# Nanobody mutations against a plasmid stabilization system protein from Pseudomonadota

The target was a plasmid stabilization system protein from Pseudomonadota; the sequence used may be one domain of it.

Target sequence: MPQVKISPRARTDLIRLYTFLAEKDERVAIKAIDTIEAAFIPLTHLPMIGRVVEESLRELAIDFGRSGYFALYDFDQDIDTVVILAIRHQRENDYK

Starting nanobody, numbered sequentially along the chain, as is the target: QVQLAESGGGLVQAGGSLRLSCAASGRTFEIFIMGWFRQAPGKERDFVAGIPWSDGRAYYADSVKGRFTITRDNYKNTLYLQMDSLKPEDTAVYYCKGFVIDEDTGGLASVWGQGTLVTVSS

The predicted pose of the binder on its target:
Amino acid sequence: MPQVKISPRARTDLIRLYTFLAEKDERVAIKAIDTIEAAFIPLTHLPMIGRVVEESLRELAIDFGRSGYFALYDFDQDIDTVVILAIRHQRENDYK
Amino acid sequence: QVQLAESGGGLVQAGGSLRLSCAASGRTFEIFIMGWFRQAPGKERDFVAGIPWSDGRAYYADSVKGRFTITRDNYKNTLYLQMDSLKPEDTAVYYCKGFVIDEDTGGLASVWGQGTLVTVSS
């Protein structure tokens, strides 16, 4: 089964996303982190469920309330590993 | 695997104080965020206070602001909750929750402690 690793950038993103919500409502902030963590579990057996962005890069949509998050990840089949590269709120950065 | 152990619960009279501790232990890990929750009889587990481990900026539920203080000790990997001006409605089992990075796998994990009972008598 694929391992799912959290890159240093994705760790920084998680803190930023938590802090933004926690300033408004800490219960929501904790639930958001729980939701993101739970969304990575399917990648341990279905690493290809995220939409293809470019080559080996995929994007996982994560629903949360009326909005959600995106997680950019790479799946390396040779070492059976998913690396979460970045995480953002769906309303952050209209990337391209 | 990381384990969390709470201590410091007990019986106290209204207006009194208690200090809870939550020690994180296990093989190589990095604490990311920790917090305190509580569950009164017949109710859902509810947020009390939280703290990101890196900057230590505390966040509190409105019901405990000004009375409770969350702190952490990076050296001991221990979370504290100082509870002052306790009220009977603070009676609950208090749980520690942590989000950690397992340094061996690089994975994100969440973990709960087993809880410590706080009883505040009128």
């Amino acid at each position: 089964m694929p391992q799912v690793k959290i890159s240093p950038r994705a760790r920084t993103d998680l803190i930023r996303l938590y802090t933004f919500l926690a300033e408004k409502d800490e219960r929501v902030a904790i639930k958001a982190i729980d939701t993101i963590e739970a969304a990575f579990i399917p990648l341990t057996h279905l690493p290809m469920i995220g939409r293809v962005v470019e080559e080996s890069l995929r994007e996982l949509a994560i629903d949360f309330g009326r909005s959600g998050y995106f997680a950019l990840y790479d799946f390396d089949q040779d070492i059976d590993t998913v690396v979460i590269l970045a995480i953002r709120h769906q309303r952050e950065n209209d990337y391209k | 695997q990381v384990q969390l152990a709470e201590s410091g619960g007990g019986l106290v009279q209204a207006g009194g104080s208690l200090r809870l501790s939550c020690a994180a232990s296990g093989r190589t890990f990095e604490i990311f965020i920790m917090g305190w929750f509580r569950q009164a009889p017949g109710k859902e587990r509810d947020f009390v206070a939280g703290i990101p481990w890196s900057d230590g900026r505390a966040y509190y539920a409105d019901s405990v602001k000004g009375r409770f203080t969350i702190t952490r000790d990076n050296y001991k990997n221990t979370l504290y909750l100082q509870m002052d001006s306790l009220k009977p409605e603070d009676t609950a089992v208090y749980y520690c929750k942590g989000f950690v990075i397992d340094e061996d796998t690089g994975g994100l994990a969440s973990v709960w402690g087993q809880g410590t009972l706080v009883t505040v008598s009128s």

Every structure and every statement about binding here was computed from predicted models; nothing was measured in a laboratory.

## Glu30 to Asp with Phe99 to Tyr

The first variant carried two mutations in the starting nanobody, which served as the first parent sequence. Glu30, in CDR1, formed a salt bridge with target Arg11. Phe99, in CDR3, sat against target Ile30, Ile33 and Asp34.

For Glu30 to Asp with Phe99 to Tyr, predicted binding to the target was much lower, and the parent sequence was kept. The model no longer placed either new side chain reliably, so no contacts could be read for Asp30 or Tyr99. Both substitutions are conservative, one shortening an acid and the other adding a hydroxyl to a ring. The contacts therefore do not explain the size of the loss, nor which mutation caused it.

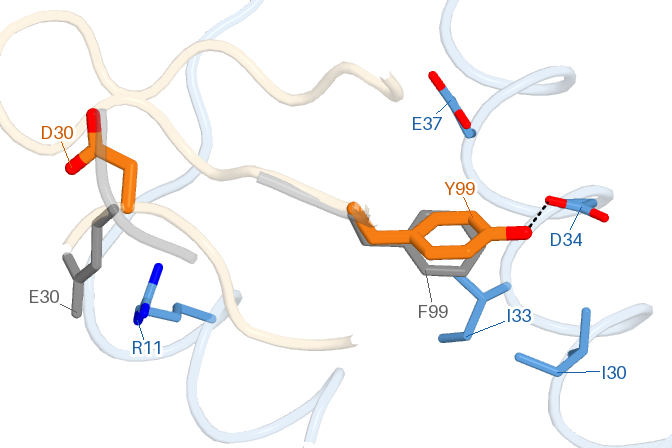
Close-up of Phe99 to Tyr and Glu30 to Asp, with the old side chains in gray, the new ones in orange and target residues Arg11, Ile30, Ile33, Asp34 and Glu37 in blue. Only one of the repeated predictions is pictured each time, with dashes for its possible hydrogen bonds; some don't hold up in repeat predictions, and the text doesn't count them.

## Ser110 to Arg

Ser110, near the end of CDR3, was bound to target Glu37 twice over, through a hydrogen bond from its backbone and another from its side chain. The mutation replaced this small polar residue with a long, positively charged one.

It would seem that Ser110 to Arg leaves predicted affinity for the target far lower, and the parent sequence stood. Arg110 formed a salt bridge with target Asp34, but both hydrogen bonds to Glu37 were gone. A likely reason is size: the bulky arginine probably could not occupy the space that serine had filled, and the new charge pairing did not make up for it.

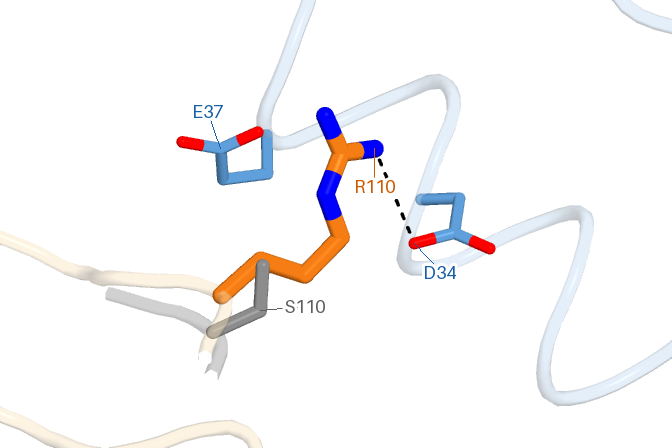
Close-up of Ser110 to Arg beside target residues Asp34 and Glu37.

## Glu30 to Asp with Gly106 to Asp

Glu30 to Asp was tried again, now alongside a CDR3 mutation. Glu30 still formed its salt bridge with target Arg11, while Gly106, having no side chain, met the target through a backbone-to-backbone hydrogen bond with Ile6.

Modeling suggested that, upon Glu30 to Asp with Gly106 to Asp, the binder gained affinity for the target. This variant became the new parent sequence. Asp30 kept the salt bridge with Arg11 and also lay against it. Asp106 kept the backbone hydrogen bond and added contact with target Lys5, while Leu108 of the binder newly reached target Leu14 and Phe40. The negative charge of Asp106 beside the positive Lys5 may have helped, though the two mutations were not separated.

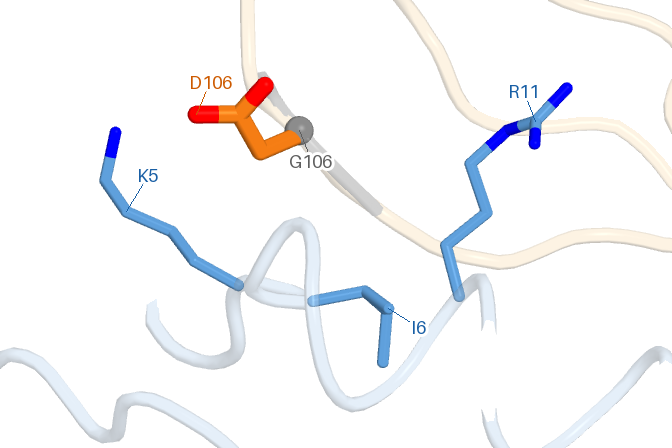
Close-up of Gly106 to Asp beside target residues Lys5, Ile6 and Arg11.

## Tyr59 to His with Lys97 to Tyr

Tyr59, in CDR2, lay across target Tyr18, Ala22, Glu23 and Glu26. Lys97, at the start of CDR3, formed a salt bridge with target Asp34.

Relative to the parent sequence, Tyr59 to His with Lys97 to Tyr made the predicted interaction with the target much weaker, so neither mutation was carried forward. His59 touched only Ala22 and Glu23, with a side-chain hydrogen bond to the backbone of Ala22. Tyr97 contacted Ile30 and hydrogen-bonded to Asp34, while Phe99 lost its contact with Ile30. Replacing the positively charged lysine with a neutral tyrosine gave up the charge attraction to Asp34, a plausible part of the loss, but the pair cannot be divided from this variant alone.

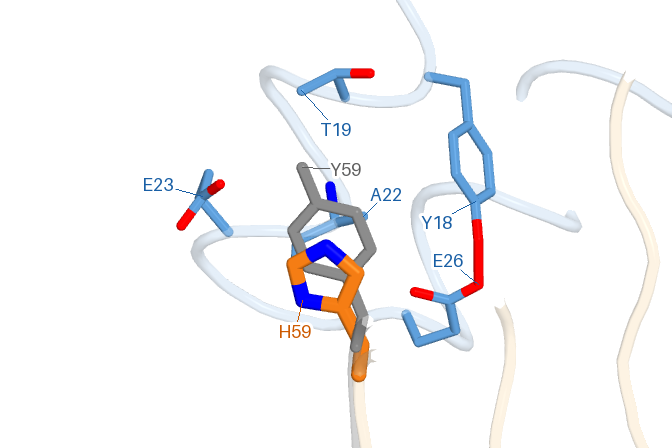
Close-up of Tyr59 to His beside target residues Tyr18, Thr19, Ala22, Glu23 and Glu26.

## Ile33 to Pro

Ile33, in CDR1, rested its hydrophobic side chain on target Tyr18. The mutation put proline, whose ring restricts the backbone, in its place.

If Ile33 was changed to Pro, the binder was predicted to bind the target far worse, and the parent sequence was retained. Pro33 still touched Tyr18, so the local contact survived. The damage appeared elsewhere: Asp46 lost its salt bridge with Arg27, Arg57 lost its salt bridge with Glu23, and Phe47 no longer touched Glu26. New contacts from Pro52 to Ala22 and from Tyr59 to Asp25 did not compensate. The rigidity of proline may have shifted the surrounding binder backbone.

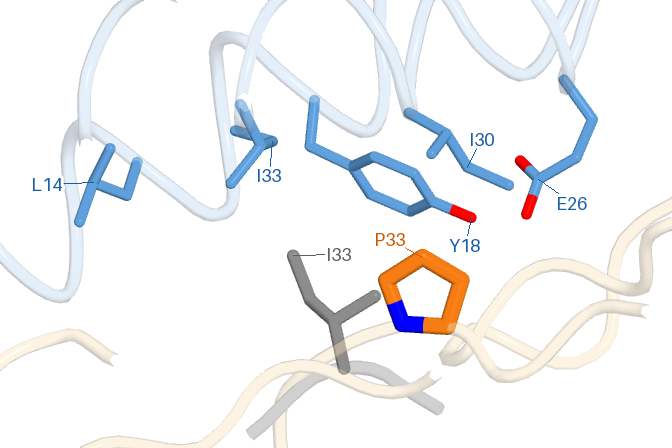
Close-up of Ile33 to Pro beside target residues Leu14, Tyr18, Glu26, Ile30 and Ile33.

## Phe32 to Leu

Phe32, also in CDR1, placed its aromatic ring against target Leu14 and Ile15. Leucine is hydrophobic too, but smaller and without a ring.

Taken on its own, Phe32 to Leu appeared to favor binding in the predictions, and it was carried into the parent sequence. Leu32 itself made only slight contact with Arg11, Leu14 and Ile15. Asp30 lost its contacts with Arg11, including the salt bridge, and Leu108 lost Phe40, but Asp106 gained a salt bridge with Arg11. The smaller side chain may have let the loops settle so that Asp106 took over the pairing with Arg11, although the contact list alone does not clearly account for the gain.

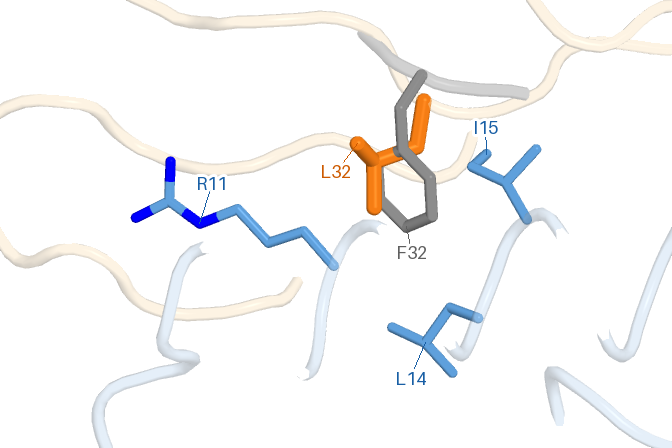
Close-up of Phe32 to Leu beside target residues Arg11, Leu14 and Ile15.

## Pro52 to Val with Phe99 to Tyr

Pro52, in CDR2, touched target Tyr18. Phe99 still lay against target Ile30, Ile33 and Asp34, and its change to tyrosine was now paired with a different partner.

For Pro52 to Val with Phe99 to Tyr, predicted binding to the target was higher, and both mutations entered the parent sequence. Val52 touched Ile15 as well as Tyr18. Tyr99 kept Ile33 and Asp34, lost Ile30, and added a hydrogen bond to Asp34. Two other contacts disappeared: Phe47 with Arg27, and the salt bridge between Arg57 and Glu23. The tyrosine hydroxyl offers a polar partner for Asp34 that phenylalanine lacks, which may have contributed, but the share of each mutation remains unknown.

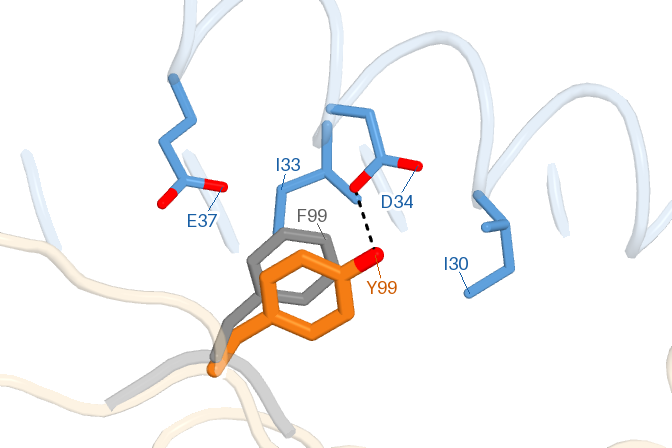
Close-up of Phe99 to Tyr beside target residues Ile30, Ile33, Asp34 and Glu37.

## Tyr59 to His with Gly107 to Ser

In this parent sequence, Tyr59 contacted target Tyr18, Thr19, Ala22 and Glu23. Gly107, in CDR3, made only marginal contact with Val4 and Ile6.

It would seem that Tyr59 to His with Gly107 to Ser leaves predicted affinity for the target about where it was; the parent sequence was unchanged. His59 touched Ala22, Glu23 and Glu26 but gave up Tyr18 and Thr19. Ser107 remained marginal, and Arg57 regained its salt bridge with Glu23. That charge pairing may have offset the contacts lost at position 59.

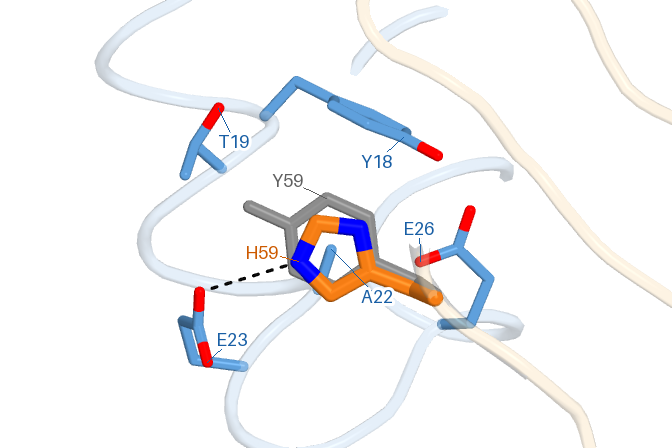
Close-up of Tyr59 to His beside target residues Tyr18, Thr19, Ala22, Glu23 and Glu26.

## Ala109 to Asn

Ala109, in CDR3, only grazed target Glu37. Asparagine is larger and polar.

Modeling suggested that, upon Ala109 to Asn, the binder roughly retained its affinity for the target, and the mutation was not adopted. Asn109 also grazed Glu37 without forming a hydrogen bond. A side chain so little engaged with the target probably has little influence on binding.

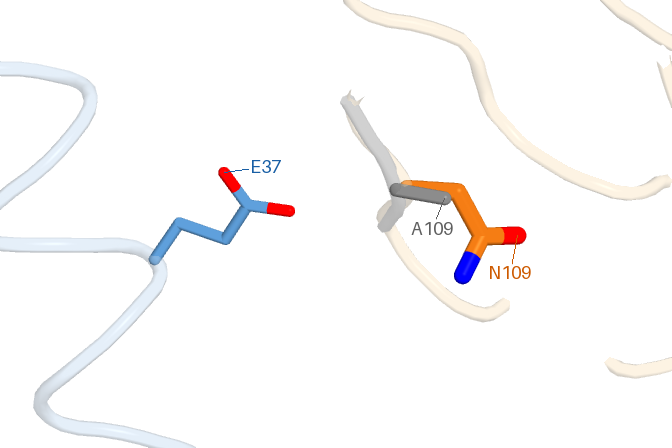
Close-up of Ala109 to Asn beside target residue Glu37.

## Leu32 to Thr

Leu32, inherited from the earlier CDR1 change, made slight contact with target Arg11, Leu14 and Ile15. Threonine is smaller and carries a hydroxyl.

Relative to the parent sequence, Leu32 to Thr made the predicted interaction with the target weaker, and leucine was kept. Thr32 did touch Ile15, and Tyr59 gained contact with Glu26, so a count of contacts would not have foretold the loss. The likelier reason is polarity, since a hydroxyl suits the hydrophobic Leu14 and Ile15 less well than leucine does.

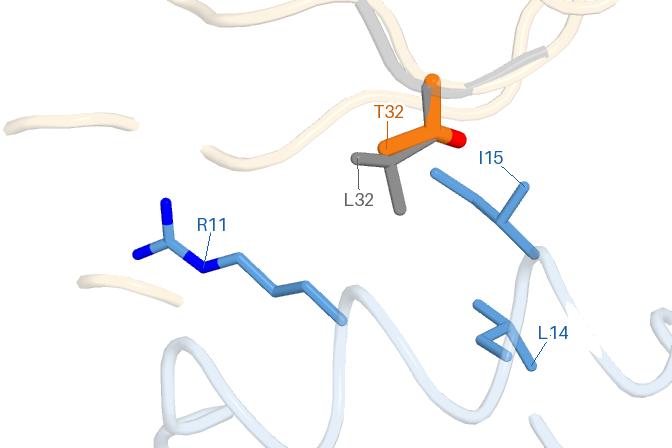
Close-up of Leu32 to Thr beside target residues Arg11, Leu14 and Ile15.

## Tyr99 to Gln

Tyr99 lay against target Ile33 and Asp34 and hydrogen-bonded to Asp34. Glutamine can also form hydrogen bonds but has no aromatic ring.

If Tyr99 was changed to Gln, the binder was predicted to bind the target worse, and tyrosine stayed in the parent sequence. Gln99 kept the hydrogen bond to Asp34 and the contact with Ile33, but no longer packed against Asp34. The hydrogen bond alone was evidently not enough in the model; the missing ring surface probably mattered.

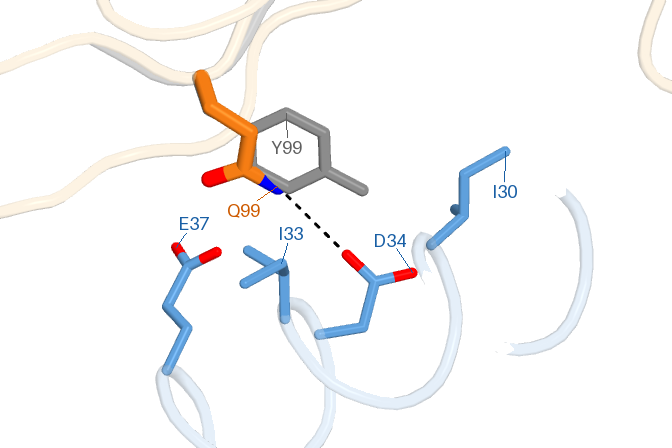
Close-up of Tyr99 to Gln beside target residues Ile30, Ile33, Asp34 and Glu37.

## Tyr59 to Phe with Ala109 to Leu

Tyr59 contacted target Tyr18, Thr19, Ala22 and Glu23, and Ala109 grazed Glu37. The first mutation removed only a hydroxyl; the second enlarged a hydrophobic side chain.

Taken together, Tyr59 to Phe and Ala109 to Leu appeared to be nearly binding-neutral in the predictions, and the parent sequence remained. Phe59 touched the same four residues, Leu109 still only grazed Glu37, and Arg57 regained its salt bridge with Glu23. The aromatic ring, rather than the hydroxyl, probably does most of the work at position 59.

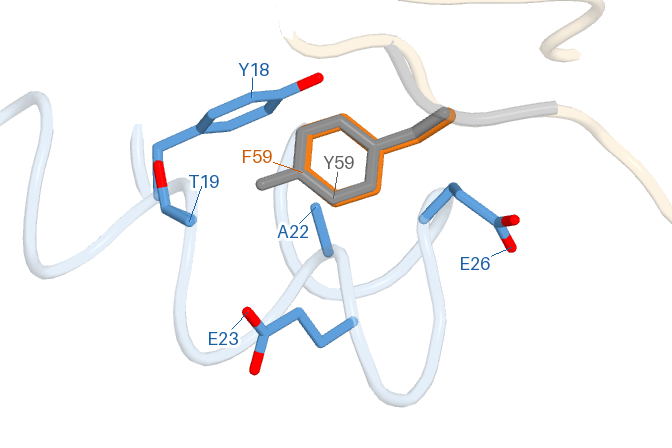
Close-up of Tyr59 to Phe beside target residues Tyr18, Thr19, Ala22, Glu23 and Glu26.

## Leu32 to Phe with Ile101 to Phe

This variant restored the original Phe32 in the newer parent sequence and enlarged a CDR3 residue. Leu32 made slight contact with target Arg11, Leu14 and Ile15, while Ile101 packed against Ile6 and Arg11.

For Leu32 to Phe with Ile101 to Phe, predicted binding to the target was lower, and neither was kept. Phe32 touched Leu14, Ile15 and Ile33, and Phe101 added Leu14 to its contacts. Yet Val52 lost Ile15, and Thr105 lost its backbone hydrogen bond to Lys5. Two larger rings may have crowded neighboring residues out of place, though their effects were not separated.

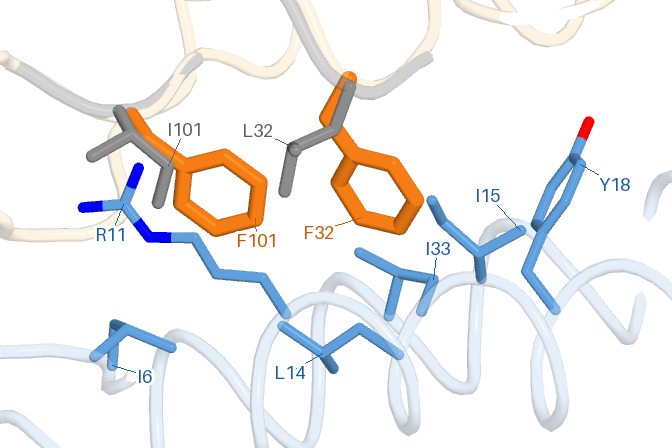
Close-up of Leu32 to Phe and Ile101 to Phe beside target residues Ile6, Arg11, Leu14, Ile15, Tyr18 and Ile33.

## Tyr59 to Val with Leu108 to Asp

Tyr59 held its four contacts on the target helix, and Leu108, in CDR3, packed against target Ile6 and Glu37. The mutations replaced a ring with a small aliphatic side chain and a hydrophobic residue with an acid.

It would seem that Tyr59 to Val with Leu108 to Asp leaves predicted affinity for the target far lower, and the parent sequence was kept. Neither new residue could be placed reliably in the model. Asp108 would have brought a negative charge toward the like-charged Glu37, a probable source of trouble, but the contribution of Val59 cannot be excluded.

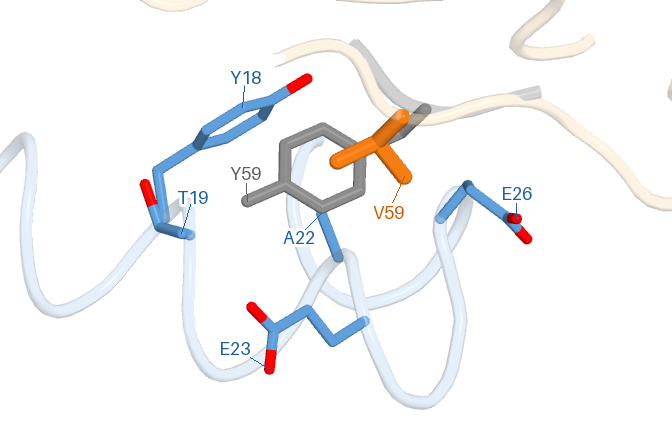
Close-up of Tyr59 to Val beside target residues Tyr18, Thr19, Ala22, Glu23 and Glu26.

## Asp30 to Glu with Asp106 to Asn

Asp30 made only slight contact with target Arg11 in this parent sequence. Asp106 touched Lys5, shared a backbone-to-backbone hydrogen bond with Ile6, and formed a salt bridge with Arg11.

Modeling suggested that, upon Asp30 to Glu with Asp106 to Asn, the binder roughly retained its affinity for the target; the parent sequence was unchanged. Glu30 formed a salt bridge with Arg11, while Asn106 hydrogen-bonded to it and kept its contacts with Lys5 and Ile6. Thr105 lost its backbone hydrogen bond to Lys5. The acid at position 30 probably compensated for the charge removed at position 106.

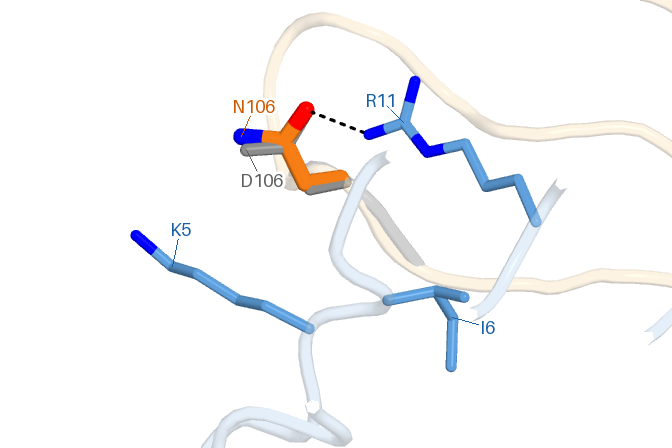
Close-up of Asp106 to Asn beside target residues Lys5, Ile6 and Arg11.

## Tyr59 to Phe with Asp106 to Ser

Tyr59 and Asp106 had the same contacts as before. Here the tyrosine hydroxyl was removed again, and the acid in CDR3 gave way to a small neutral residue.

Relative to the parent sequence, Tyr59 to Phe with Asp106 to Ser made the predicted interaction with the target neither clearly stronger nor clearly weaker, and neither was adopted. Phe59 preserved all four contacts. Ser106 kept Lys5 and the backbone bond to Ile6 but lost Arg11, which instead paired with binder Glu103. Arg57 also regained its salt bridge with Glu23, and Thr105 lost its bond to Lys5. Once more, another acid probably covered for the missing charge.

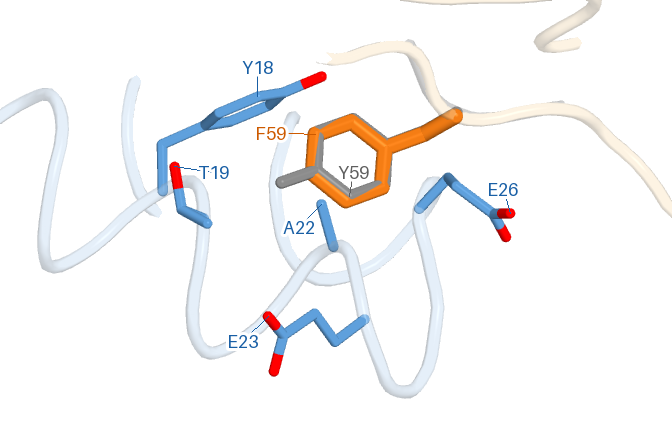
Close-up of Tyr59 to Phe beside target residues Tyr18, Thr19, Ala22, Glu23 and Glu26.

## Tyr99 to Ile with Gly107 to Ile

Tyr99 contacted target Ile33 and Asp34, with a hydrogen bond to the latter, and Gly107 made marginal contact with Val4 and Ile6. Both became isoleucine.

If Tyr99 and Gly107 were both changed to Ile, the binder was predicted to bind the target worse, and the parent sequence stood. Ile99 touched only Ile33, and Ile107 only grazed Val4. Val52 lost Ile15, Thr105 lost Lys5, and Ser110 lost its side-chain hydrogen bond to Glu37, despite new contacts from Phe47 to Arg27 and Lys97 to Ile30. Isoleucine cannot replace tyrosine's hydrogen bond to Asp34, a likely part of the loss.

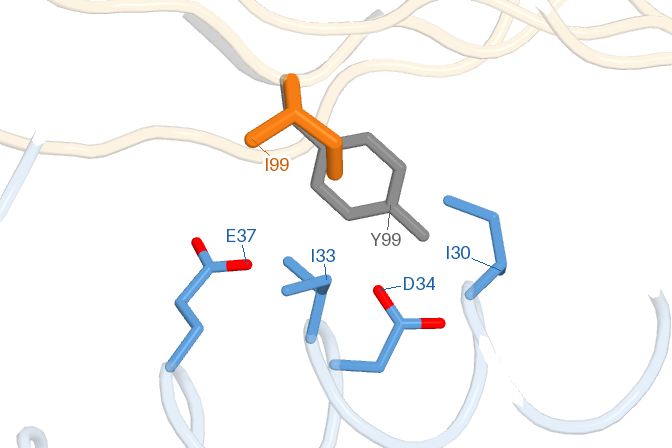
Close-up of Tyr99 to Ile beside target residues Ile30, Ile33, Asp34 and Glu37.

## The best predicted design

The best design was the parent sequence established by Pro52 to Val with Phe99 to Tyr. It differed from the starting nanobody by Glu30 to Asp, Phe32 to Leu, Pro52 to Val, Phe99 to Tyr and Gly106 to Asp, and its predicted binding was far stronger than that of the start.

Final sequence: QVQLAESGGGLVQAGGSLRLSCAASGRTFDILIMGWFRQAPGKERDFVAGIVWSDGRAYYADSVKGRFTITRDNYKNTLYLQMDSLKPEDTAVYYCKGYVIDEDTDGLASVWGQGTLVTVSS

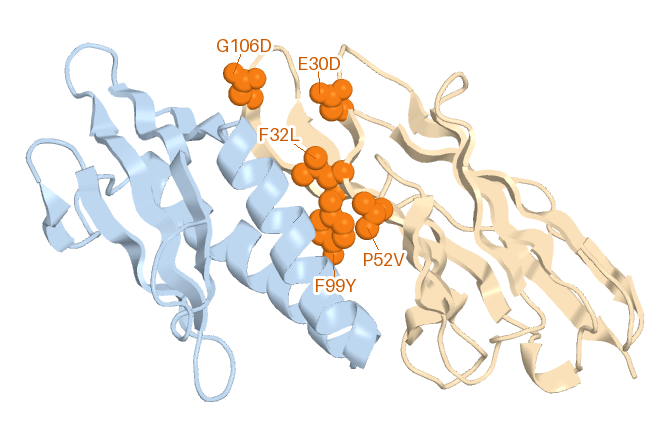
The whole final complex, with the target in pale blue, the binder in pale orange and the side chains that differ from the start shown as orange spheres.

## What this target wants from a binder

The predictions favor a binder that combines hydrophobic contacts with well-placed charges. In CDR1, position 32 favored leucine over threonine and, in the earlier parent sequence, over phenylalanine. Position 33 favored isoleucine, and proline there was to be avoided. In CDR2, valine at 52 was part of an improved pair, and position 59 accepted phenylalanine as readily as tyrosine. Histidine there gave mixed results in different pairs, and valine appeared only in a variant that failed badly.

In CDR3, tyrosine at 99 combined ring contact with a hydrogen bond to Asp34. Glutamine was worse alone, and isoleucine was worse in a pair. Tyrosine itself fared differently with different partners, so its benefit may depend on context. Lysine at 97 suited the acidic Asp34, and leucine at 108 suited Ile6 and Glu37, although the evidence against their replacements came from paired mutations. Serine at 110 was best left small, given the large predicted loss with arginine.

Target Arg11 appeared to want an acidic partner, which could come from position 30, 103 or 106. Position 109 tolerated change and offered little to gain.